Nanobody edits against a DUF2794 domain-containing protein

A tyrosine on a strand of the target, offering both an aromatic ring and backbone hydrogen-bonding groups, marked a site that continued across a neighbouring helical face. The target was a DUF2794 domain-containing protein from Alphaproteobacteria, possibly a single domain of it, and the binder was a nanobody, numbered here sequentially along its chain. All structures and binding outcomes were computational estimates, and none was measured.

Target sequence: MQTVSPTARPKPEPVMWTRRELDTILRVYGRFVAQGEWKDYAIDGLRTEAVFSIFRRHSEMPMFSVIKTPADANRQGQFKVVSVSGQILKRGHDLTQVMTVFDKKKFRVID

Starting nanobody: QVQLQESGGGLVQPGGSLRLSCAASGTTESLYYAGWYRQAPGKERELVASIIGLGFTKYAESVEGRFTISRDNVKNTLYLQMNSLKPEDTAMYYCRDLFDNSWGQGTQVTVSS

The two are predicted to dock like this:
Amino acid sequence: MQTVSPTARPKPEPVMWTRRELDTILRVYGRFVAQGEWKDYAIDGLRTEAVFSIFRRHSEMPMFSVIKTPADANRQGQFKVVSVSGQILKRGHDLTQVMTVFDKKKFRVID
Amino acid sequence: QVQLQESGGGLVQPGGSLRLSCAASGTTESLYYAGWYRQAPGKERELVASIIGLGFTKYAESVEGRFTISRDNVKNTLYLQMNSLKPEDTAMYYCRDLFDNSWGQGTQVTVSS
């Protein structure tokens, strides 16, 4: 829990995942790591969004990104999964439901 | 706000071992997303190892196989077991809570014959 600023200063701080959000993502991530499908991750907090990047190999480009954009919470939903091409694979208000995009067979890639 | 205190640094011969500890206290005590960084003189601070969630770990290539990060959630303490130490491991080692972006003050590790 961050300390509340008395002046509510403009927040230069990045958008961050909560522990519950990360647990939700990591539950799915761990399944694919155990299957040998995913090898690495990166977590970034940006000015407008938090990003969890998923890598098939130790490459420079993520295979998927899970993104929280709080500004979208009152519209299409603040959570989305995006492919390497930039295509939105699933978007919504509930991170658990958005993460079910990975339950489809096409995301269980076998090399 | 997490307060972090490192310990366990010291002088050791090449091939030796050290175990660093980082005790966390304050408003968050889980070390949910935490890591060890190091900074050698004249170099930038670099990630050595990190741990997140249920125990997903990452290691710098230069230490993989020699160092082990671990966490005790009961004691709220992060560890770095450093084996087969080399002179190039000489650095100030810092504990970081990546969730809160909090840093410890550092503990010096010196590997020299």
């Amino acid at each position: 829990m961050q300390t509340v600023s008395p002046t509510a200063r403009p927040k230069p701080e990045p958008v961050m995942w909560t522990r519950r959000e990360l647990d939700t993502i990591l539950r799915v991530y761990g399944r694919f790591v155990a299957q040998g499908e995913w090898k690495d991750y990166a977590i970034d907090g940006l000015r407008t969004e938090a990003v969890f990047s998923i890598f098939r190999r130790h490459s420079e480009m993520p295979m998927f990104s899970v993104i929280k954009t709080p500004a979208d919470a009152n519209r299409q939903g603040q959570f989305k999964v995006v492919s390497v091409s930039g295509q939105i694979l699933k978007r919504g208000h509930d991170l658990t439901q958005v993460m079910t995009v990975f339950d489809k067979k096409k995301f269980r890639v076998i090399d | 706000q997490v307060q972090l205190q490192e310990s366990g640094g010291g002088l050791v011969q090449p091939g030796g071992s050290l175990r660093l500890s980082c005790a966390a206290s304050g408003t968050t005590e889980s070390l949910y997303y935490a890591g060890w960084y190091r900074q050698a003189p004249g170099k930038e601070r670099e990630l050595v190892a990190s741990i997140i969630g249920l125990g997903f770990t990452k290691y710098a290539e230069s230490v993989e196989g020699r160092f082990t990060i671990s966490r005790d959630n009961v004691k709220n303490t992060l560890y770095l077991q450093m084996n087969s130490l080399k002179p190039e491991d000489t650095a100030m080692y810092y504990c970081r809570d990546l969730f809160d972006n909090s840093w410890g003050q550092g503990t010096q590790v010196t590997v020299s014959s």

In the starting model, the binder's CDR1 placed Y32 against target R19, L22 and D23, and Y33 against target I43. From CDR2, I52 lay on target L26 and Y41, F56 covered target L26, Y29 and G30, and K58 reached target D40 and Y41. F99 in CDR3 met target T18, R19 and L22. Every edit below was made in the binder, and each variant was compared with the parent, meaning the best design up to that point.

1. Predicted binding after F56M was far worse than that of the parent. The CDR2 phenylalanine had rested on target L26, Y29 and G30, whereas the methionine variant could not be placed reliably on the target. A glycine leaves an open patch on a helix, and a flat ring may have covered it better than a flexible chain could. The starting design remained the parent.

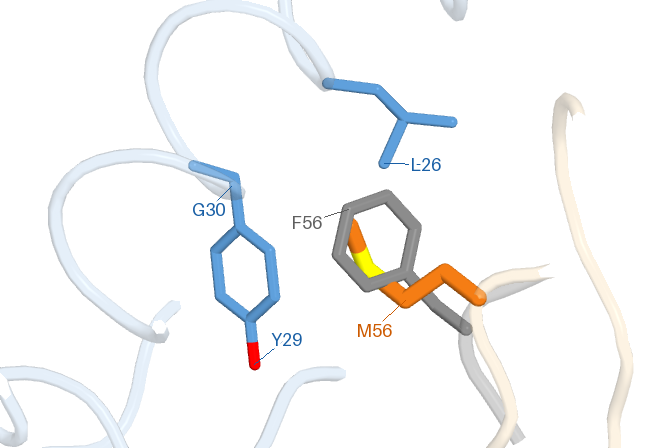
F56M beside target L26, Y29 and G30, with the old side chain in gray, the new one in orange and target residues in blue. Here and below, any dashes link polar atoms that lie close in one sampled model; a bond that most other predictions lack is treated as absent in the text.

2. The L54P+D100E variant was predicted to bind more strongly than the parent. In CDR2, L54 had made no lasting contact and P54 only grazed target L26, while position 100 in CDR3 had no persistent partner as either acid. These contacts did not explain the gain. Proline restricts the backbone and may have steadied CDR2, but neither edit was tested alone. Both were carried forward in the new parent.

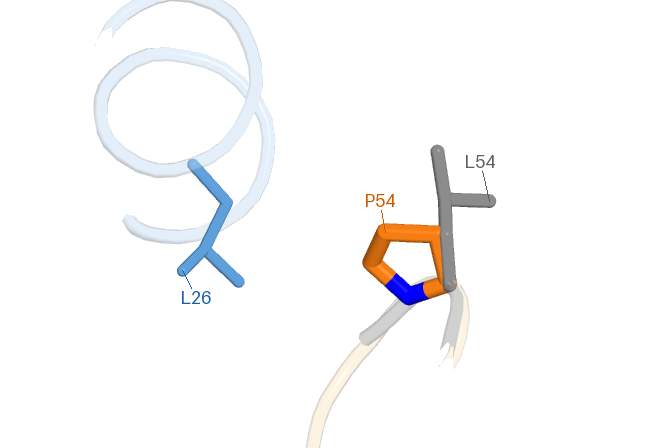
L54P beside target L26.

3. Status of Y32F+I52T: computed affinity fell far below the parent's. Y32 had lain against target R19, L22 and D23, hydrogen bonding to the side chain and backbone of D23, and I52 had covered target L26 and Y41. The variant had no dependable bound arrangement. It removed a hydroxyl from a polar contact and added one to a hydrophobic contact, either of which could have been costly. The pair was dropped.

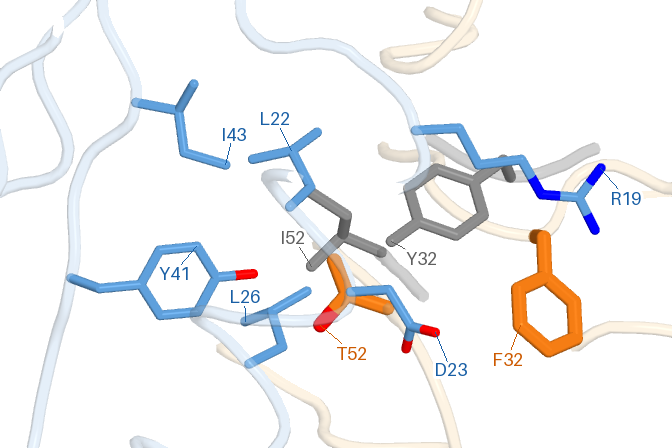
Y32F+I52T with target R19, L22, D23, L26, Y41 and I43.

4. After S30W+F56R, modelled binding was much worse than the parent's, and the variant was discarded. Binder S30 in CDR1 had only brushed target R19, while F56 had covered target L26, Y29 and G30. No trustworthy complex emerged. Arginine would bring charge to a largely nonpolar patch and tryptophan would add bulk to CDR1, but their effects could not be separated.

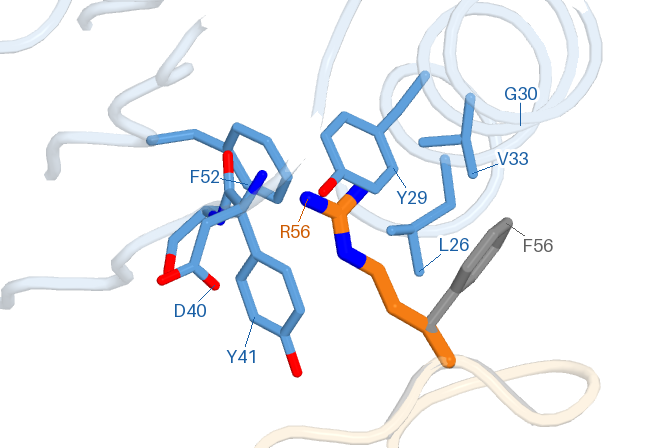
F56R, with the variant laid onto the earlier design's pose, near target L26, Y29, G30 and Y41.

5. For the E29M+P54Q variant, predicted binding was on par with the parent's. Binder M29 in CDR1 settled against target R19, which E29 had barely reached, and Q54 lost the proline's light touch on target L26. Both positions may have been tolerant, or a small gain may have offset a small loss. The parent was kept.

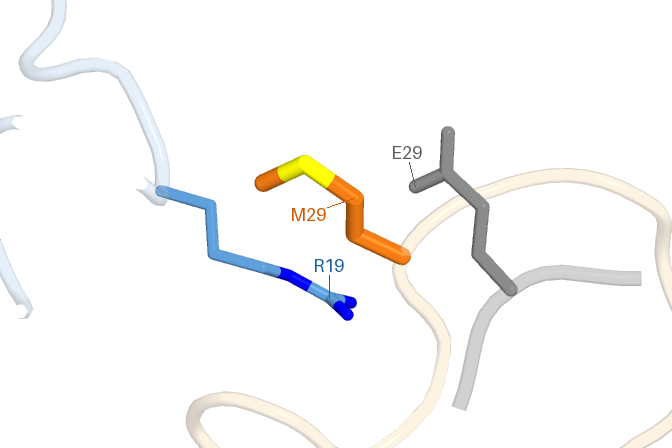
E29M beside target R19, with the old binder laid onto the new pose.

6. Status of Y32F: predicted affinity diminished versus the parent. The phenylalanine ring still lay against target R19, L22 and D23, but the hydrogen bonds to D23 were gone. Since only the hydroxyl had been removed, those bonds were the likely source of the difference. The loss was milder than in variant 3, suggesting that I52T had added to the damage there. Y32 was retained.

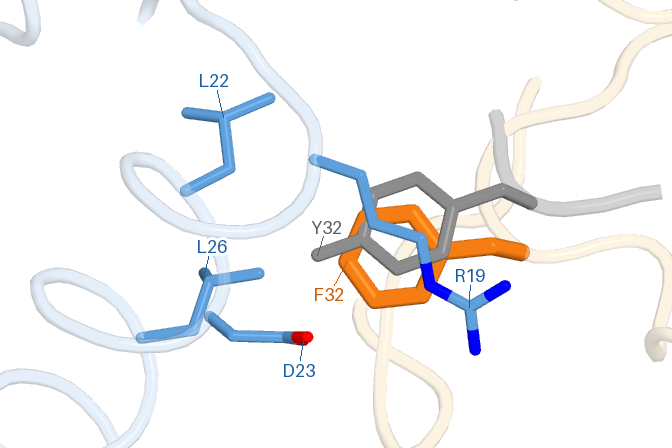
Y32F among target R19, L22, D23 and L26.

7. Binding after Y32N+F56H was computed to be far worse than the parent's. The binder gave up the tyrosine bonded to target D23 and the phenylalanine over target L26, Y29 and G30, and its placement became uncertain. Asparagine can hydrogen bond but lacks tyrosine's reach, and histidine is a smaller, more polar ring than phenylalanine. Either might have been responsible, and neither was kept.

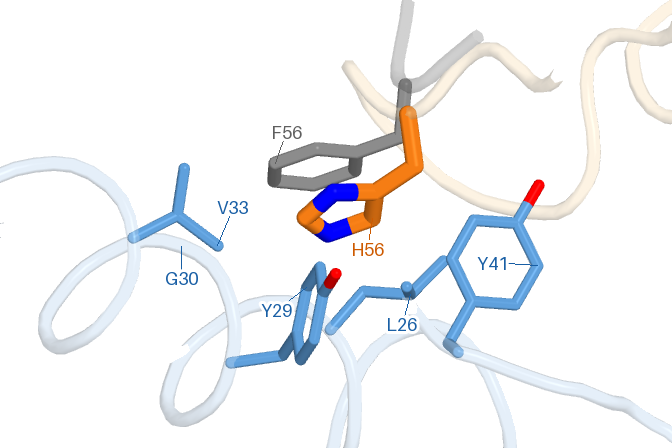
F56H, with the variant laid onto the earlier design's pose, near target L26, Y29, G30, V33 and Y41.

8. The Y32F+F56W variant was expected to bind much more weakly than the parent and was set aside. Both positions stayed aromatic, yet no reliable complex formed in the model. Y32F alone had preserved the docking despite losing its bonds to target D23, so the tryptophan probably added a penalty. Its larger ring system may have fitted poorly over target L26, Y29 and G30.

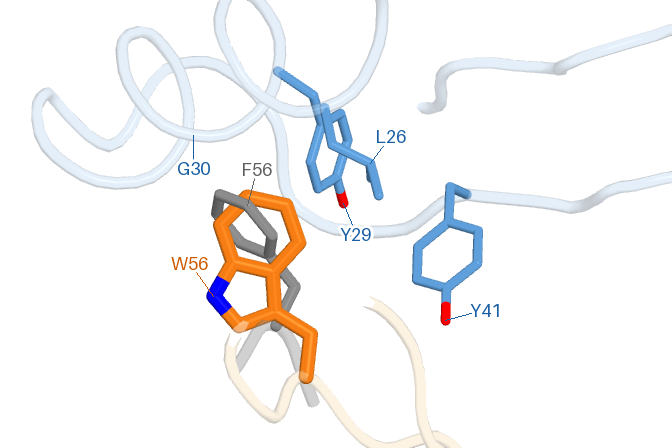
F56W with target L26, Y29, G30 and Y41.

9. Status of S50F+T57Y: modelled affinity dropped sharply from the parent's. Both small CDR2 residues had made only glancing contact with target Y41, and with aromatics in their place the binder had no well-defined position on the target. The rings may have crowded Y41 or distorted CDR2, although the contacts could not show which. The parent stood.

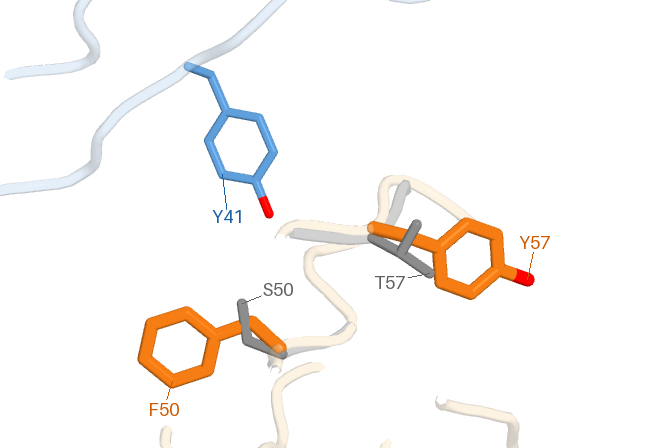
S50F+T57Y, with the variant laid onto the earlier design's pose, beside target Y41.

10. Predicted binding after K58R was about the same as the parent's. In this parent's model, the CDR2 lysine was hydrogen bonded to the backbone of target Y41. Arginine kept that bond, leaned on Y41 and formed a salt bridge with target D40. The added contacts brought no clear benefit, perhaps because either long, positive side chain suited this acidic spot. K58 stayed.

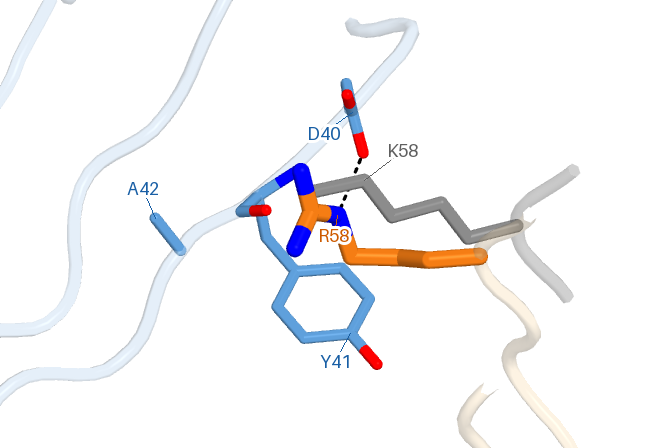
K58R with target D40, Y41 and A42.

11. For the I52T+F56I variant, computed binding was far weaker than the parent's. Binder I52 and F56 had shared target L26, bridging from it to Y41 and to Y29 and G30, respectively. After the edits, no convincing arrangement was found. A more polar residue at 52 and a branched chain in place of the ring at 56 could each have disrupted this hydrophobic cluster. Both were dropped.

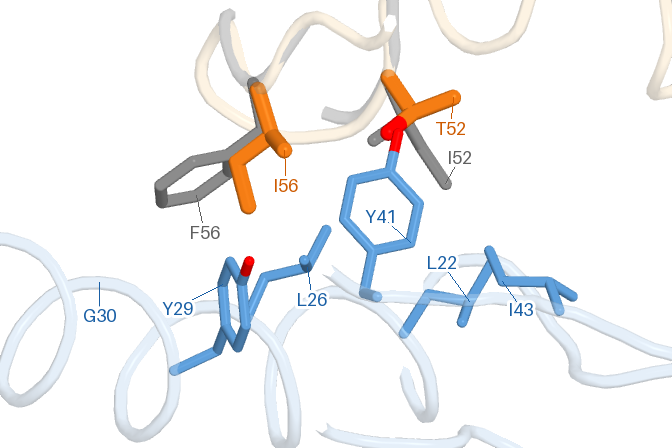
F56I+I52T, with the variant laid onto the earlier design's pose, near target L22, L26, Y29, G30, Y41 and I43.

12. Status of F56A: predicted affinity was greatly reduced relative to the parent. Alanine left only a methyl group where the ring had covered target L26, Y29 and G30, and the binder no longer docked reliably. Because this single edit added neither bulk nor charge, it pointed to the loss of the ring itself as the cause. F56 was retained.

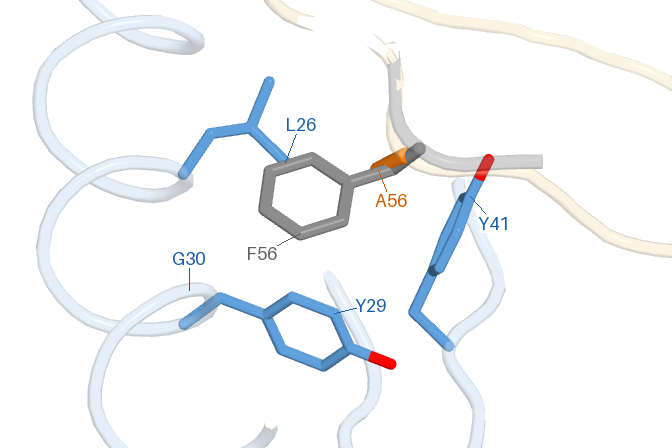
F56A with target L26, Y29, G30 and Y41.

13. After Y33L+F56S, binding was predicted to be much worse than the parent's. Binder Y33 had rested on target I43 and F56 on the helical patch around target G30, and the variant's position could not be established. Given the alanine result, a small serine at 56 could have been enough to cause this, so little was learned about leucine at 33. The parent was unchanged.

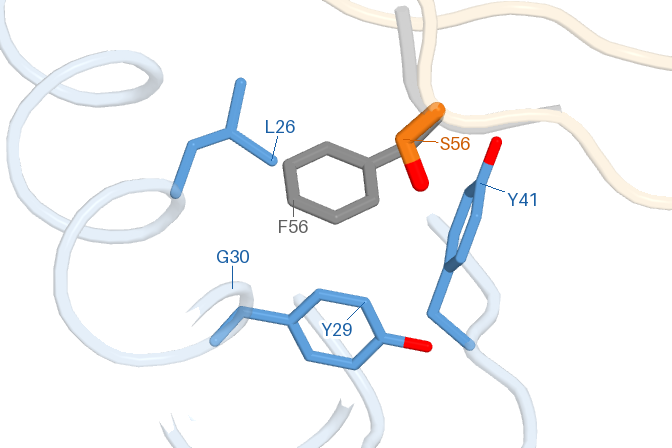
F56S with target L26, Y29, G30 and Y41.

14. The S30G+I52V variant was modelled as binding more strongly than the parent. Binder G30 lost the serine's faint contact with target R19, while V52 kept target L26 and Y41 and also met I43. Elsewhere, binder Y33 gained contact with target M16, and the backbone of F56 formed a hydrogen bond to target Y41. Valine, smaller than isoleucine but without threonine's hydroxyl, may have let the surfaces settle closer, or glycine may have relaxed CDR1. The edits were not separated, and both entered the new parent.

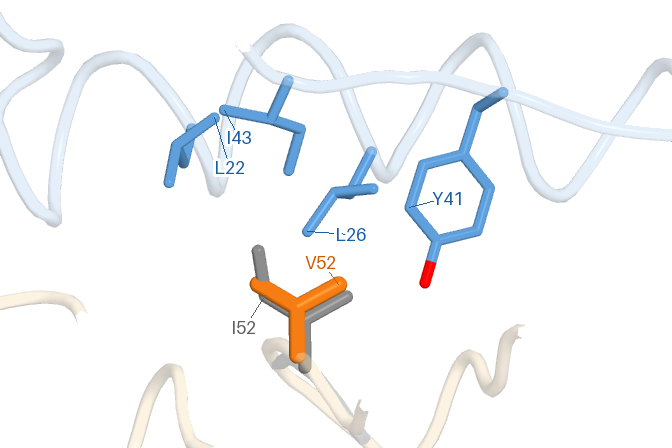
I52V among target L22, L26, Y41 and I43.

15. Status of Y32I+K58V: expected affinity fell steeply from the parent's. Y32 had hydrogen bonded to target D23, and in this parent K58 had paired with target D40 as well as bonding to the Y41 backbone. Neither isoleucine nor valine could supply such side-chain interactions, and no credible complex was obtained. The loss could not be divided between the edits, and both were discarded.

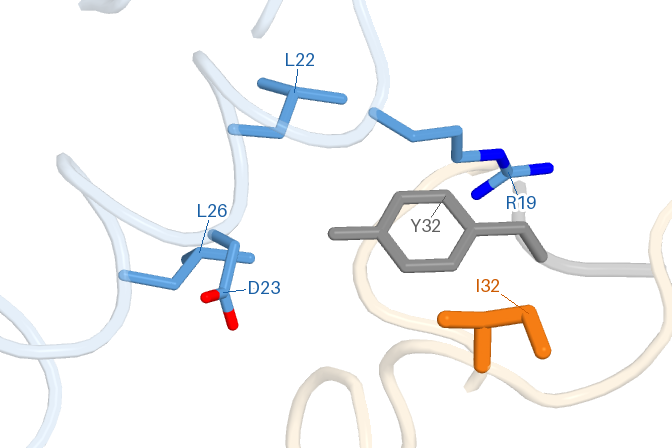
Y32I with target R19, L22, D23 and L26.

16. Computed binding after Y32H+F56L was far worse than the parent's, and the docking was again unresolved. Histidine may have been too short to reproduce the bonds from Y32 to target D23. Leucine stayed hydrophobic but lacked the flat face of F56, which by now touched target Y41 as well as L26, Y29 and G30. Neither edit was isolated or carried forward.

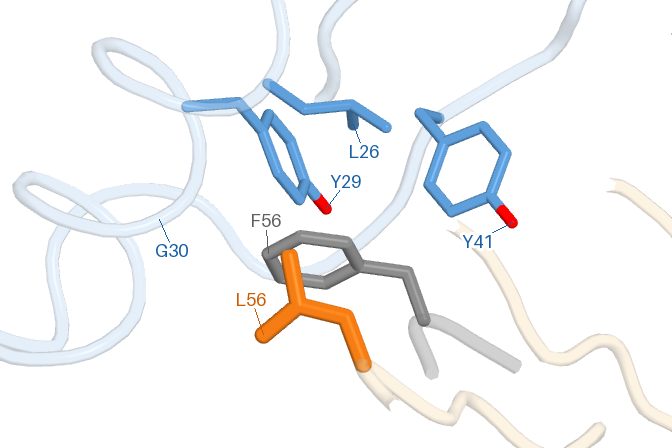
F56L with target L26, Y29, G30 and Y41.

17. For the F99L variant, predicted binding was stronger than the parent's. In CDR3, F99 had lain against target R19 and L22, whereas L99 kept R19 and exchanged L22 for M16. The smaller, branched side chain may have fitted better between the methionine and the aliphatic stretch of the arginine. The edit was kept.

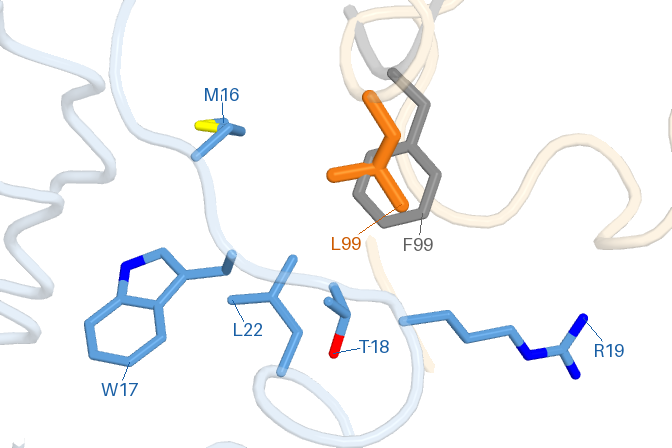
F99L with target M16, W17, T18, R19 and L22.

Variant 17 was the best design overall, carrying S30G+I52V+L54P+F99L+D100E. Its interface was modelled with confidence, and its predicted binding was far better than that of the starting nanobody.

Final nanobody: QVQLQESGGGLVQPGGSLRLSCAASGTTEGLYYAGWYRQAPGKERELVASIVGPGFTKYAESVEGRFTISRDNVKNTLYLQMNSLKPEDTAMYYCRDLLENSWGQGTQVTVSS

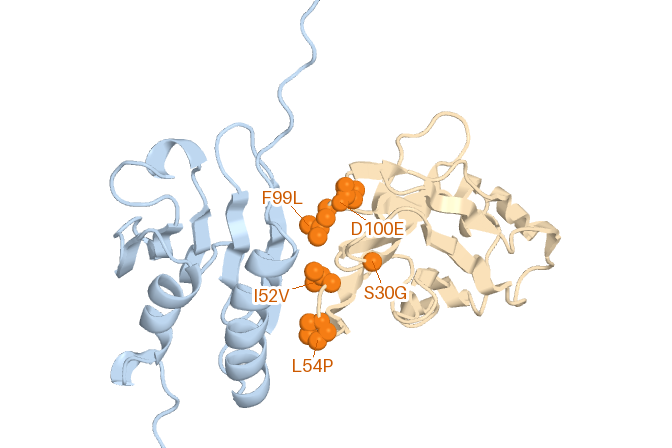
The whole final complex, with the target in pale blue, the binder in pale orange and side chains that differ from the start as orange spheres.

On this target, the predictions favored a phenylalanine at binder position 56, spread over target L26, Y29, G30 and Y41, and a tyrosine at 32, with its ring against target R19, L22, D23 and L26 and its hydroxyl available to D23. Every variant that replaced either fared worse, although many carried a second edit. A long, positive side chain at 58, lysine or arginine, suited target D40 and the Y41 backbone.

Around these positions, the models favored compact hydrophobic residues: valine at 52 against target L26, Y41 and I43, though it was tested only together with S30G, and leucine at 99 against target M16 and R19. Binder Y33 on target M16 and I43, and E29 on target R19, completed the interface. The predictions argued against losing the hydroxyl at 32 or changing the size, shape or polarity of the ring at 56. On the weaker evidence of paired edits, they also disfavored threonine at 52 and bulky aromatics at 50 and 57 together.